# Minibinder variants against Encephalitozoon dUTPase

The target is deoxyuridine 5'-triphosphate nucleotidohydrolase (dUTPase) from Encephalitozoon.

Target sequence: MEEEGFSVKVLDGAKVPELINGVYKLYSNCSGKVDPRCGAKIPAGFMMKIPKRYFGKIQSTRIKKLGGVVDSDYRGEVCVIVYNDSDEEFVYEKGDEIGEMAVCEIITPNIREAGDYDPSL

Starting binder: SEEEAIREFGDLANINDDSAREVLKRFRQWMRENGEGASPEEIFEAQFMLTEEYIAEKVARRQNQ

This is the structural model for those sequences.
């Protein structure tokens, strides 16, 4: 029942990513703050192995999102990249939800014009 | 050193050293073309935009094998 080639190591004391509504909710592995108008890297407390045909796509959920990825051969601790687009410091605590991750693949099907569009499936 | 910069960027962006090396090349070119007049936010965003573009290309190439 294991995922094909997908595995996760969660660091001691970190909150395990949770699958909710098709994405994995990510939680901060530290407490901290992001100064006004600054970017930051927030550790998510896990490492993972992703099969080569996929990559992780990360979005922040707390403040302005810059996104991020997890390459299939990255083995370090996964981080969420955020930018504080405000004039106030953003404060977060260990265990706070900070982002979400989808595991994505990219396909490149040939595009062709249809003679008649048929919306029935 | 160059190797230290590559490692630091890779750890920041969740990518390995080989990918980080390539993304840093793209980012340095982006800075030559766009860096004058770019805000700190735009510069920070460009690093991760270029990372996502590179990783998407890499994954797409695998699908065409």

All structures and outcomes here are computed predictions rather than measurements, and real binding may differ.

1. What do A13H, in the binder's first helix, and N16S, in the following loop, do together? The pair ranks higher than the start and becomes the working design. Ala13 only grazes the target's Val69, whereas His13 rests against its Ile81. Ser16 keeps the hydrogen bond to target Asp73, without asparagine's packing. The added contact with Ile81 may help, but neither mutation is tested alone.

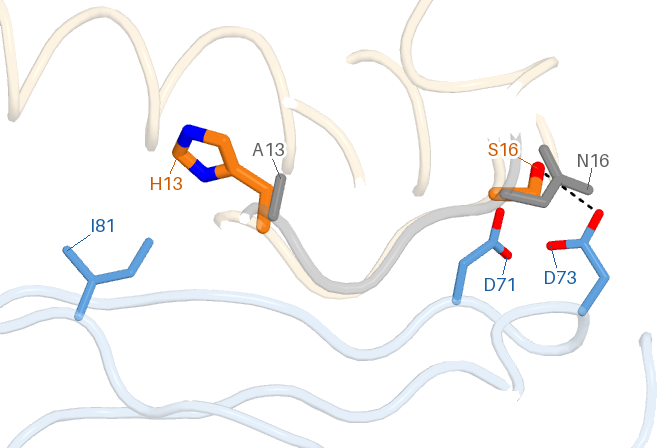
A13H and N16S near target Asp71, Asp73 and Ile81, with old side chains gray, new ones orange and target residues blue. In every panel, a dashed line is a polar contact in that particular model; the text follows the consensus of the predictions, so the two can differ.

2. What about R62E, a charge reversal in the third helix? It is predicted to be beneficial and is kept. Arg62 lies against the target's Lys52 and hydrogen-bonds to its Ser72. Glu62 gives up that bond but touches both Lys52 and the neighboring Arg53. A negative side chain probably suits this positive loop better.

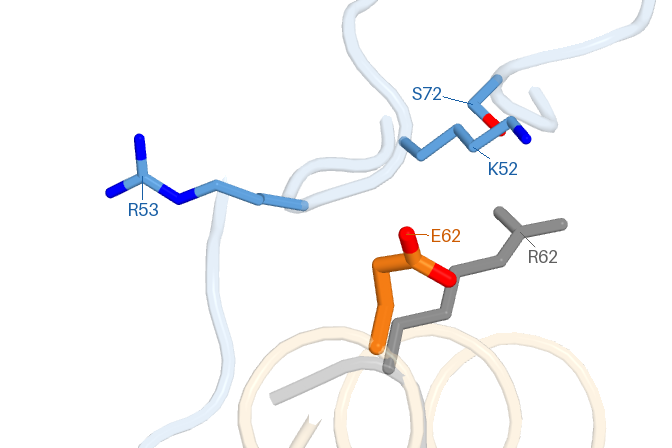
R62E beside target Lys52, Arg53 and Ser72.

3. How does the third helix take F48W with V59A? The calculation strongly disfavors the pair, so the working design stands. Trp48 stays on target Leu66 and Gly67 but loses Ile81. Val59 nestles among the target's Arg53, Tyr54, Phe55, Glu105 and Ile106, a patch that alanine hardly reaches. Either mutation could be responsible.

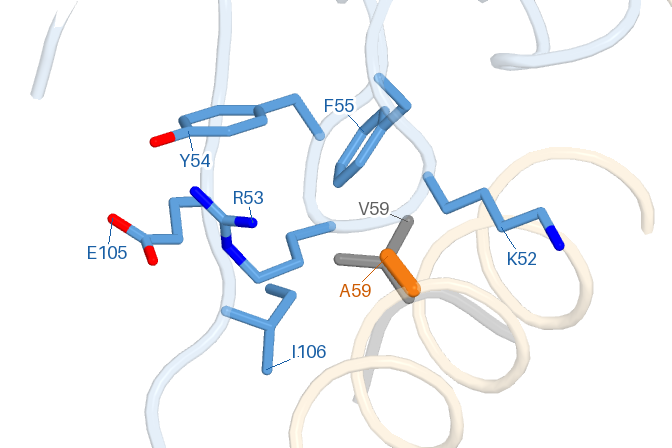
V59A with target Arg53, Tyr54, Phe55 and Ile106.

4. Does D11L, in the first helix, make a difference? It is predicted to be neutral and is not kept. Aspartate and leucine alike only brush the target's Lys41 and Tyr74, so the new hydrophobic side chain seems to have little to bury itself against.

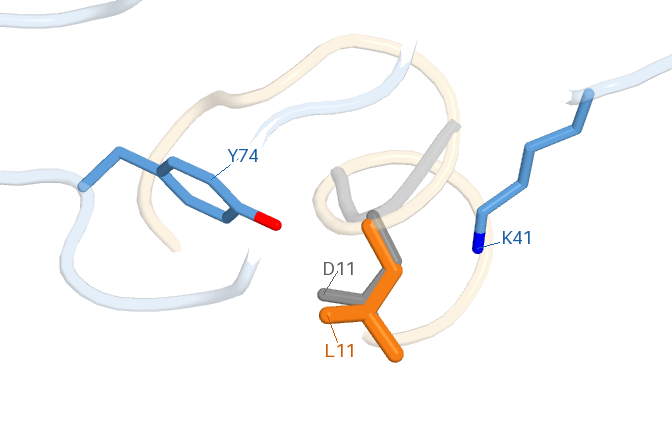
D11L near target Lys41 and Tyr74.

5. What happens with V59E and Q63L, late in the third helix? This design ranks far lower and is dropped. Glu59 hydrogen-bonds to the target's Ser72 and Arg53 backbone, but leaves its Tyr54 and Phe55 and brings negative charge close to its Asp71. Leu63 cannot make glutamine's hydrogen bonds to target Glu105 and the Arg53 backbone. Repulsion, lost packing and lost bonds may all contribute.

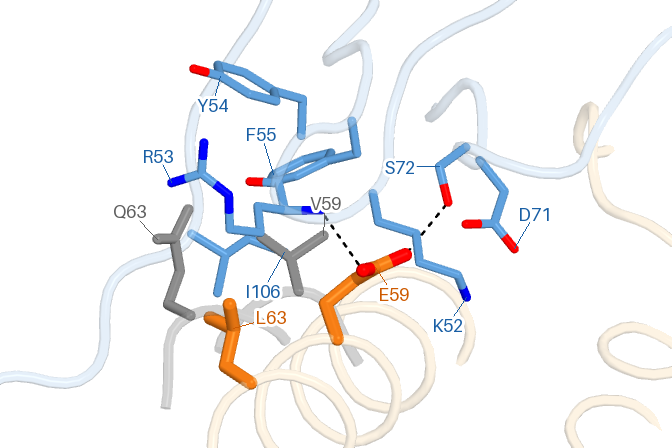
V59E and Q63L among target Arg53, Phe55, Asp71 and Ser72.

6. What does N14W do in the loop after the first helix? By the model, it is far less likely to bind, and asparagine stays. Asn14 hydrogen-bonds to the target backbone at Val69 and Cys79, pairs its own backbone with that of Asp71, and fits against Val70, Tyr74 and Val78. The tryptophan variant cannot be placed reliably, so crowding is only a plausible explanation.

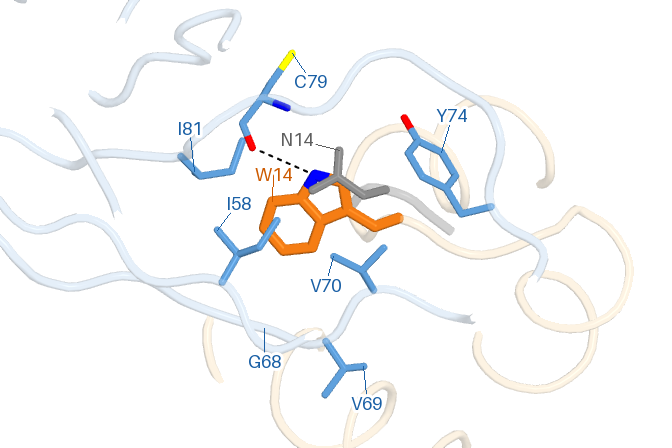
N14W with target Val69, Val70, Tyr74 and Cys79.

7. How does L12F fare in the first helix? It is predicted to boost binding and joins the working design. Phe12 keeps leucine's contacts with target Lys41 and Ile81 and also reaches Ala40. The broad ring probably covers these strands more fully.

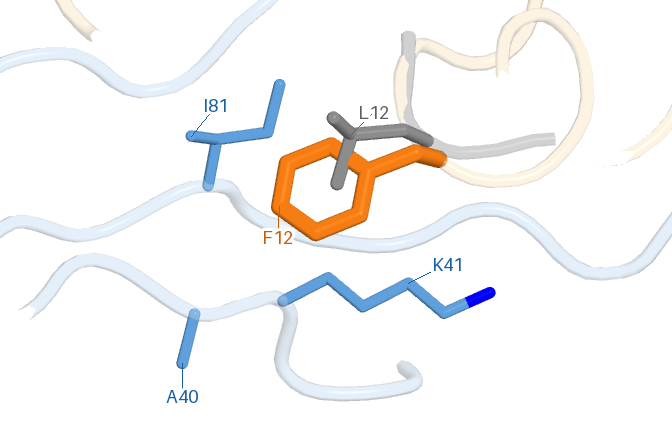
L12F beside target Ala40, Lys41 and Ile81.

8. What comes of shortening an acidic side chain in the third helix with E52D? The design ranks lower, so glutamate remains. Both residues form a salt bridge with the target's Lys57, but only Glu52 also leans on its Val69. The extra methylene group appears to supply useful packing.

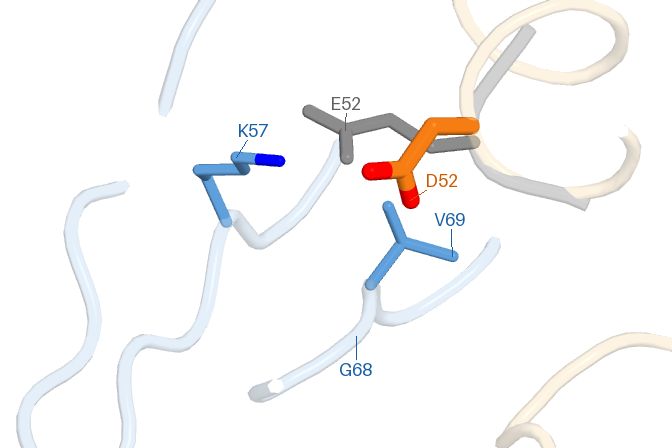
E52D near target Lys57 and Val69.

9. What if the first helix carries both G10Y and F12M? The combination is predicted to be strongly deleterious and is set aside. Gly10 skims target Tyr74, while Tyr10 finds no lasting partner on the target. Met12 holds the target's Lys41 and Ile81 but loses Ala40, and binder Asn14 slips off target Val78. The cost cannot be assigned to either mutation alone.

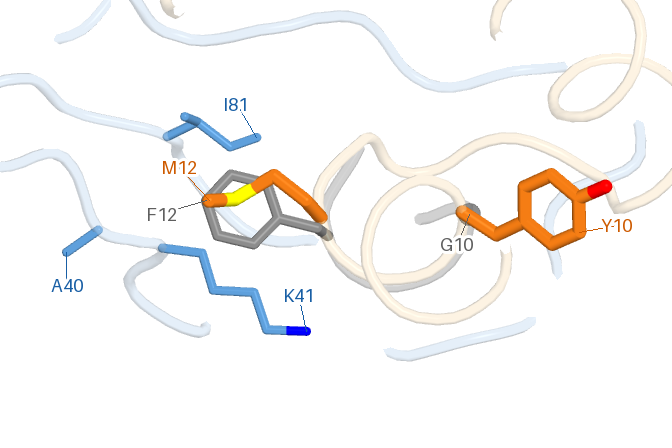
G10Y and F12M with target Ala40, Lys41 and Ile81.

10. How does the loop respond to a small, branched residue, N14V? The model predicts sharply diminished binding, and Asn14 is retained. Valine touches the target's Tyr74, Cys79 and Ile81, but the hydrogen bonds from this position to the target backbone disappear. Since valine is close to asparagine in size, the polar amide seems to matter.

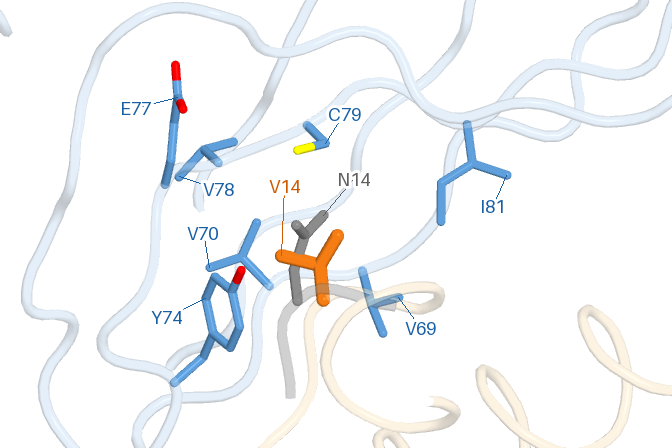
N14V among target Val69, Tyr74, Cys79 and Ile81.

11. And I15L, at the next loop position? It ranks about the same and is not adopted. Either isomer lies against target Asp71. Binder Ser16 loses its hydrogen bond to target Asp73, and some packing elsewhere goes too, without an evident cost.

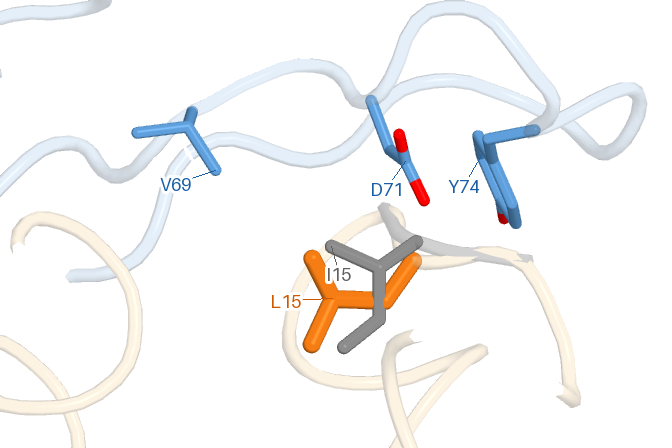
I15L near target Val69, Asp71 and Tyr74.

12. Does R32K, in the second helix, change anything? The calculation has no clear preference, and the working design keeps arginine. Neither residue makes sustained contact with the target, and the positive charge is conserved, which probably explains the tie.

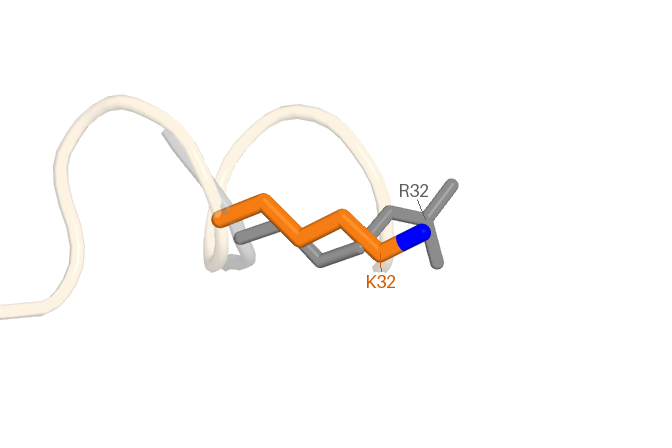
R32K, with no target residue near enough to show.

13. What is the effect of N14Y in the loop? It is heavily disfavored by the calculation and is discarded. As with tryptophan, the model finds no trustworthy arrangement for the complex. A bulky ring presumably cannot reproduce asparagine's close bonding to the target backbone.

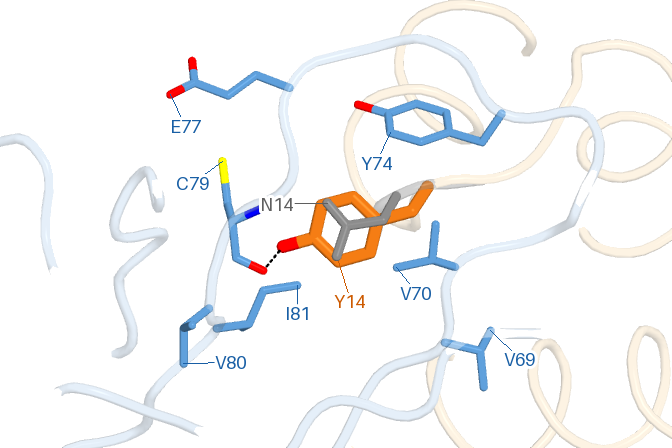
N14Y with target Val69, Val70, Tyr74 and Cys79.

14. Where does E41Y, early in the third helix, land? It ranks roughly level with the working design, which stays unchanged. Tyrosine preserves the contact with the target's Tyr83 but forfeits glutamate's salt bridge to its Lys65. That bridge may be worth little, or the ring may compensate for it.

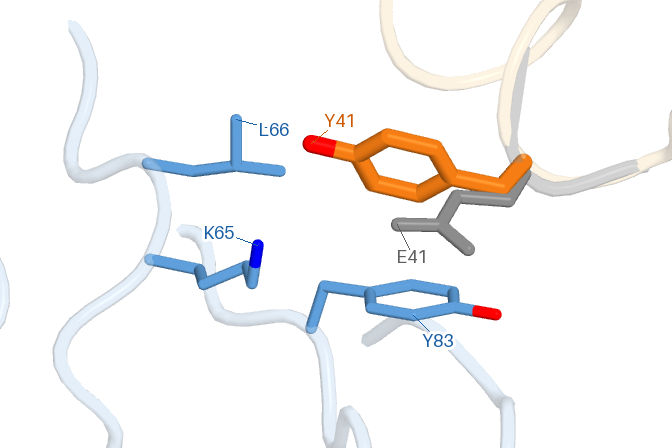
E41Y beside target Lys65 and Tyr83.

15. What do F44L and A60D do to the third helix? Together they make binding less likely, by the model, and neither is kept. Leu44 retains target Leu66, Ile81 and Tyr83 but falls short of Gly39. Ala60 sits against target Ile106, which Asp60 scarcely meets. Both mutations thin the packing, and either may account for the drop.

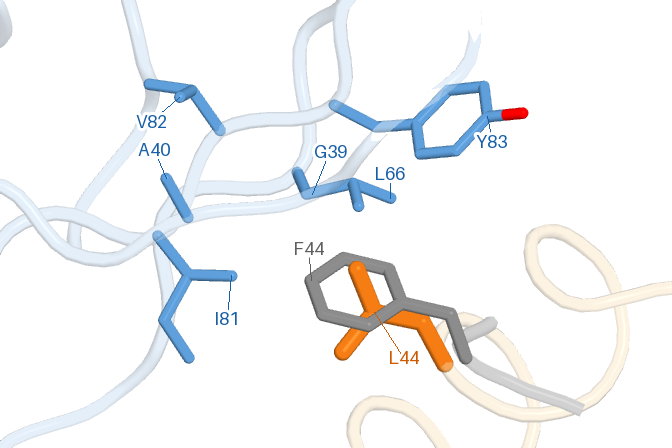
F44L with target Gly39, Leu66, Ile81 and Tyr83.

16. What if N14W in the loop is paired with V59W in the third helix? The design ranks much lower and is not carried forward. Trp14 now spreads over the target strand from Gly67 to Val70, but lacks asparagine's bond to the Val69 backbone, and binder Phe12, His13 and Ile15 all lose contacts. Trp59 hydrogen-bonds to the target's Asp71 while leaving its Tyr54 and Glu105. The large rings may gain their contacts at their neighbors' expense.

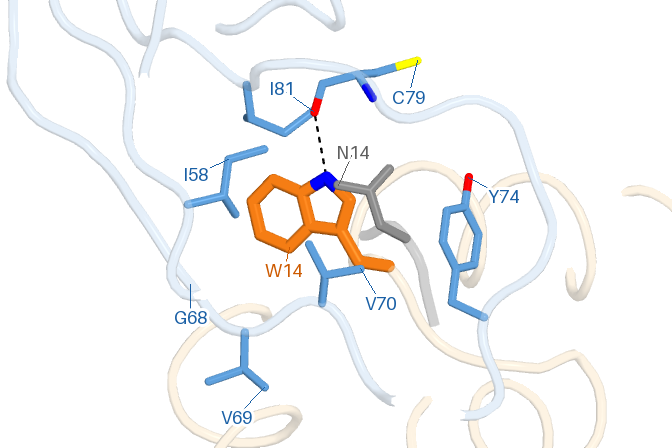
N14W among target Gly68, Val69, Val70, Tyr74 and Cys79.

17. How does F48V, midway along the third helix, compare? It is favored by the calculation and enters the working design. Phe48 covers target Leu66, Gly67 and Gly68, while valine touches only Gly67. Meanwhile, binder Glu41 and Glu45 gain salt bridges to target Lys64. The smaller side chain may let the helix settle where these charges can pair.

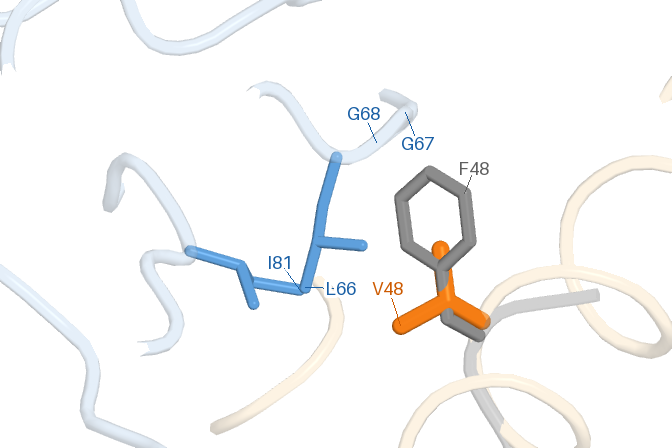
F48V near target Leu66, Gly67 and Gly68.

18. Does N64R, near the binder's C-terminus, shift the ranking? The mutation is predicted to be neutral and is left out. Both side chains make only glancing contact with target Thr108, so the added charge appears to find no partner.

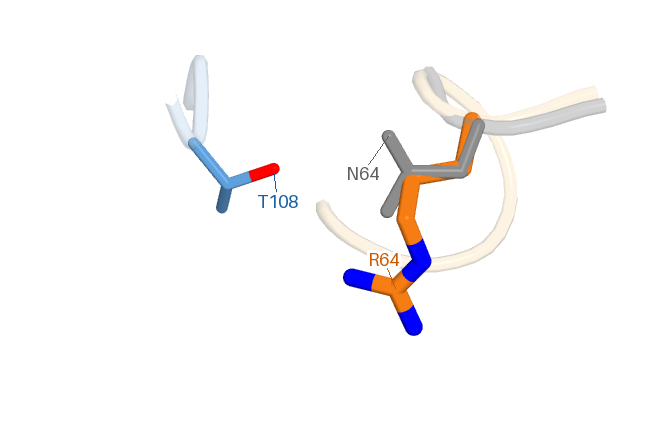
N64R beside target Thr108.

The best design overall is design 17, which carries L12F, A13H, N16S, F48V and R62E. It ranks far higher than the start, and its interface is predicted with confidence.

Final binder: SEEEAIREFGDFHNISDDSAREVLKRFRQWMRENGEGASPEEIFEAQVMLTEEYIAEKVAREQNQ

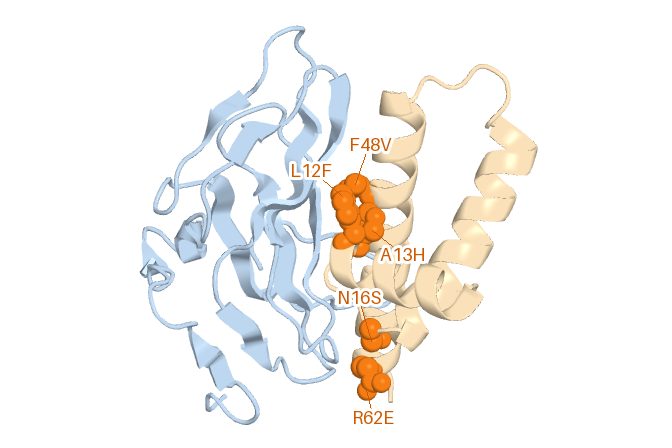
The final complex, with the target pale blue, the binder pale orange and side chains that differ from the start as orange spheres.

What does this target want from a binder? Most clearly, the predictions favor asparagine at binder position 14, where a compact amide bonds to the target backbone at Val69 and Cys79. Nearby, they favor an aromatic Phe12 over target Ala40, Lys41 and Ile81, and His13 and Ser16 as a pair. The target's acidic Asp71 and Asp73 are met by hydrogen bonds from binder serines and salt bridges from binder Lys58.

Along the binder's third helix, the predictions favor a small Val48, a Glu52 long enough to reach both target Lys57 and Val69, and an acidic Glu62 beside target Lys52. Binder Phe44 and Val59 supply hydrophobic packing and Gln63 adds hydrogen bonds, though the case for keeping them rests on paired mutations.

The changes to avoid, by the model, are aromatic or nonpolar replacements at position 14, a shorter acid at 52, arginine at 62 and possibly an acid at 59, close to target Asp71. The mutations tried at binder positions 11, 15, 32, 41 and 64 leave predicted binding about where it is.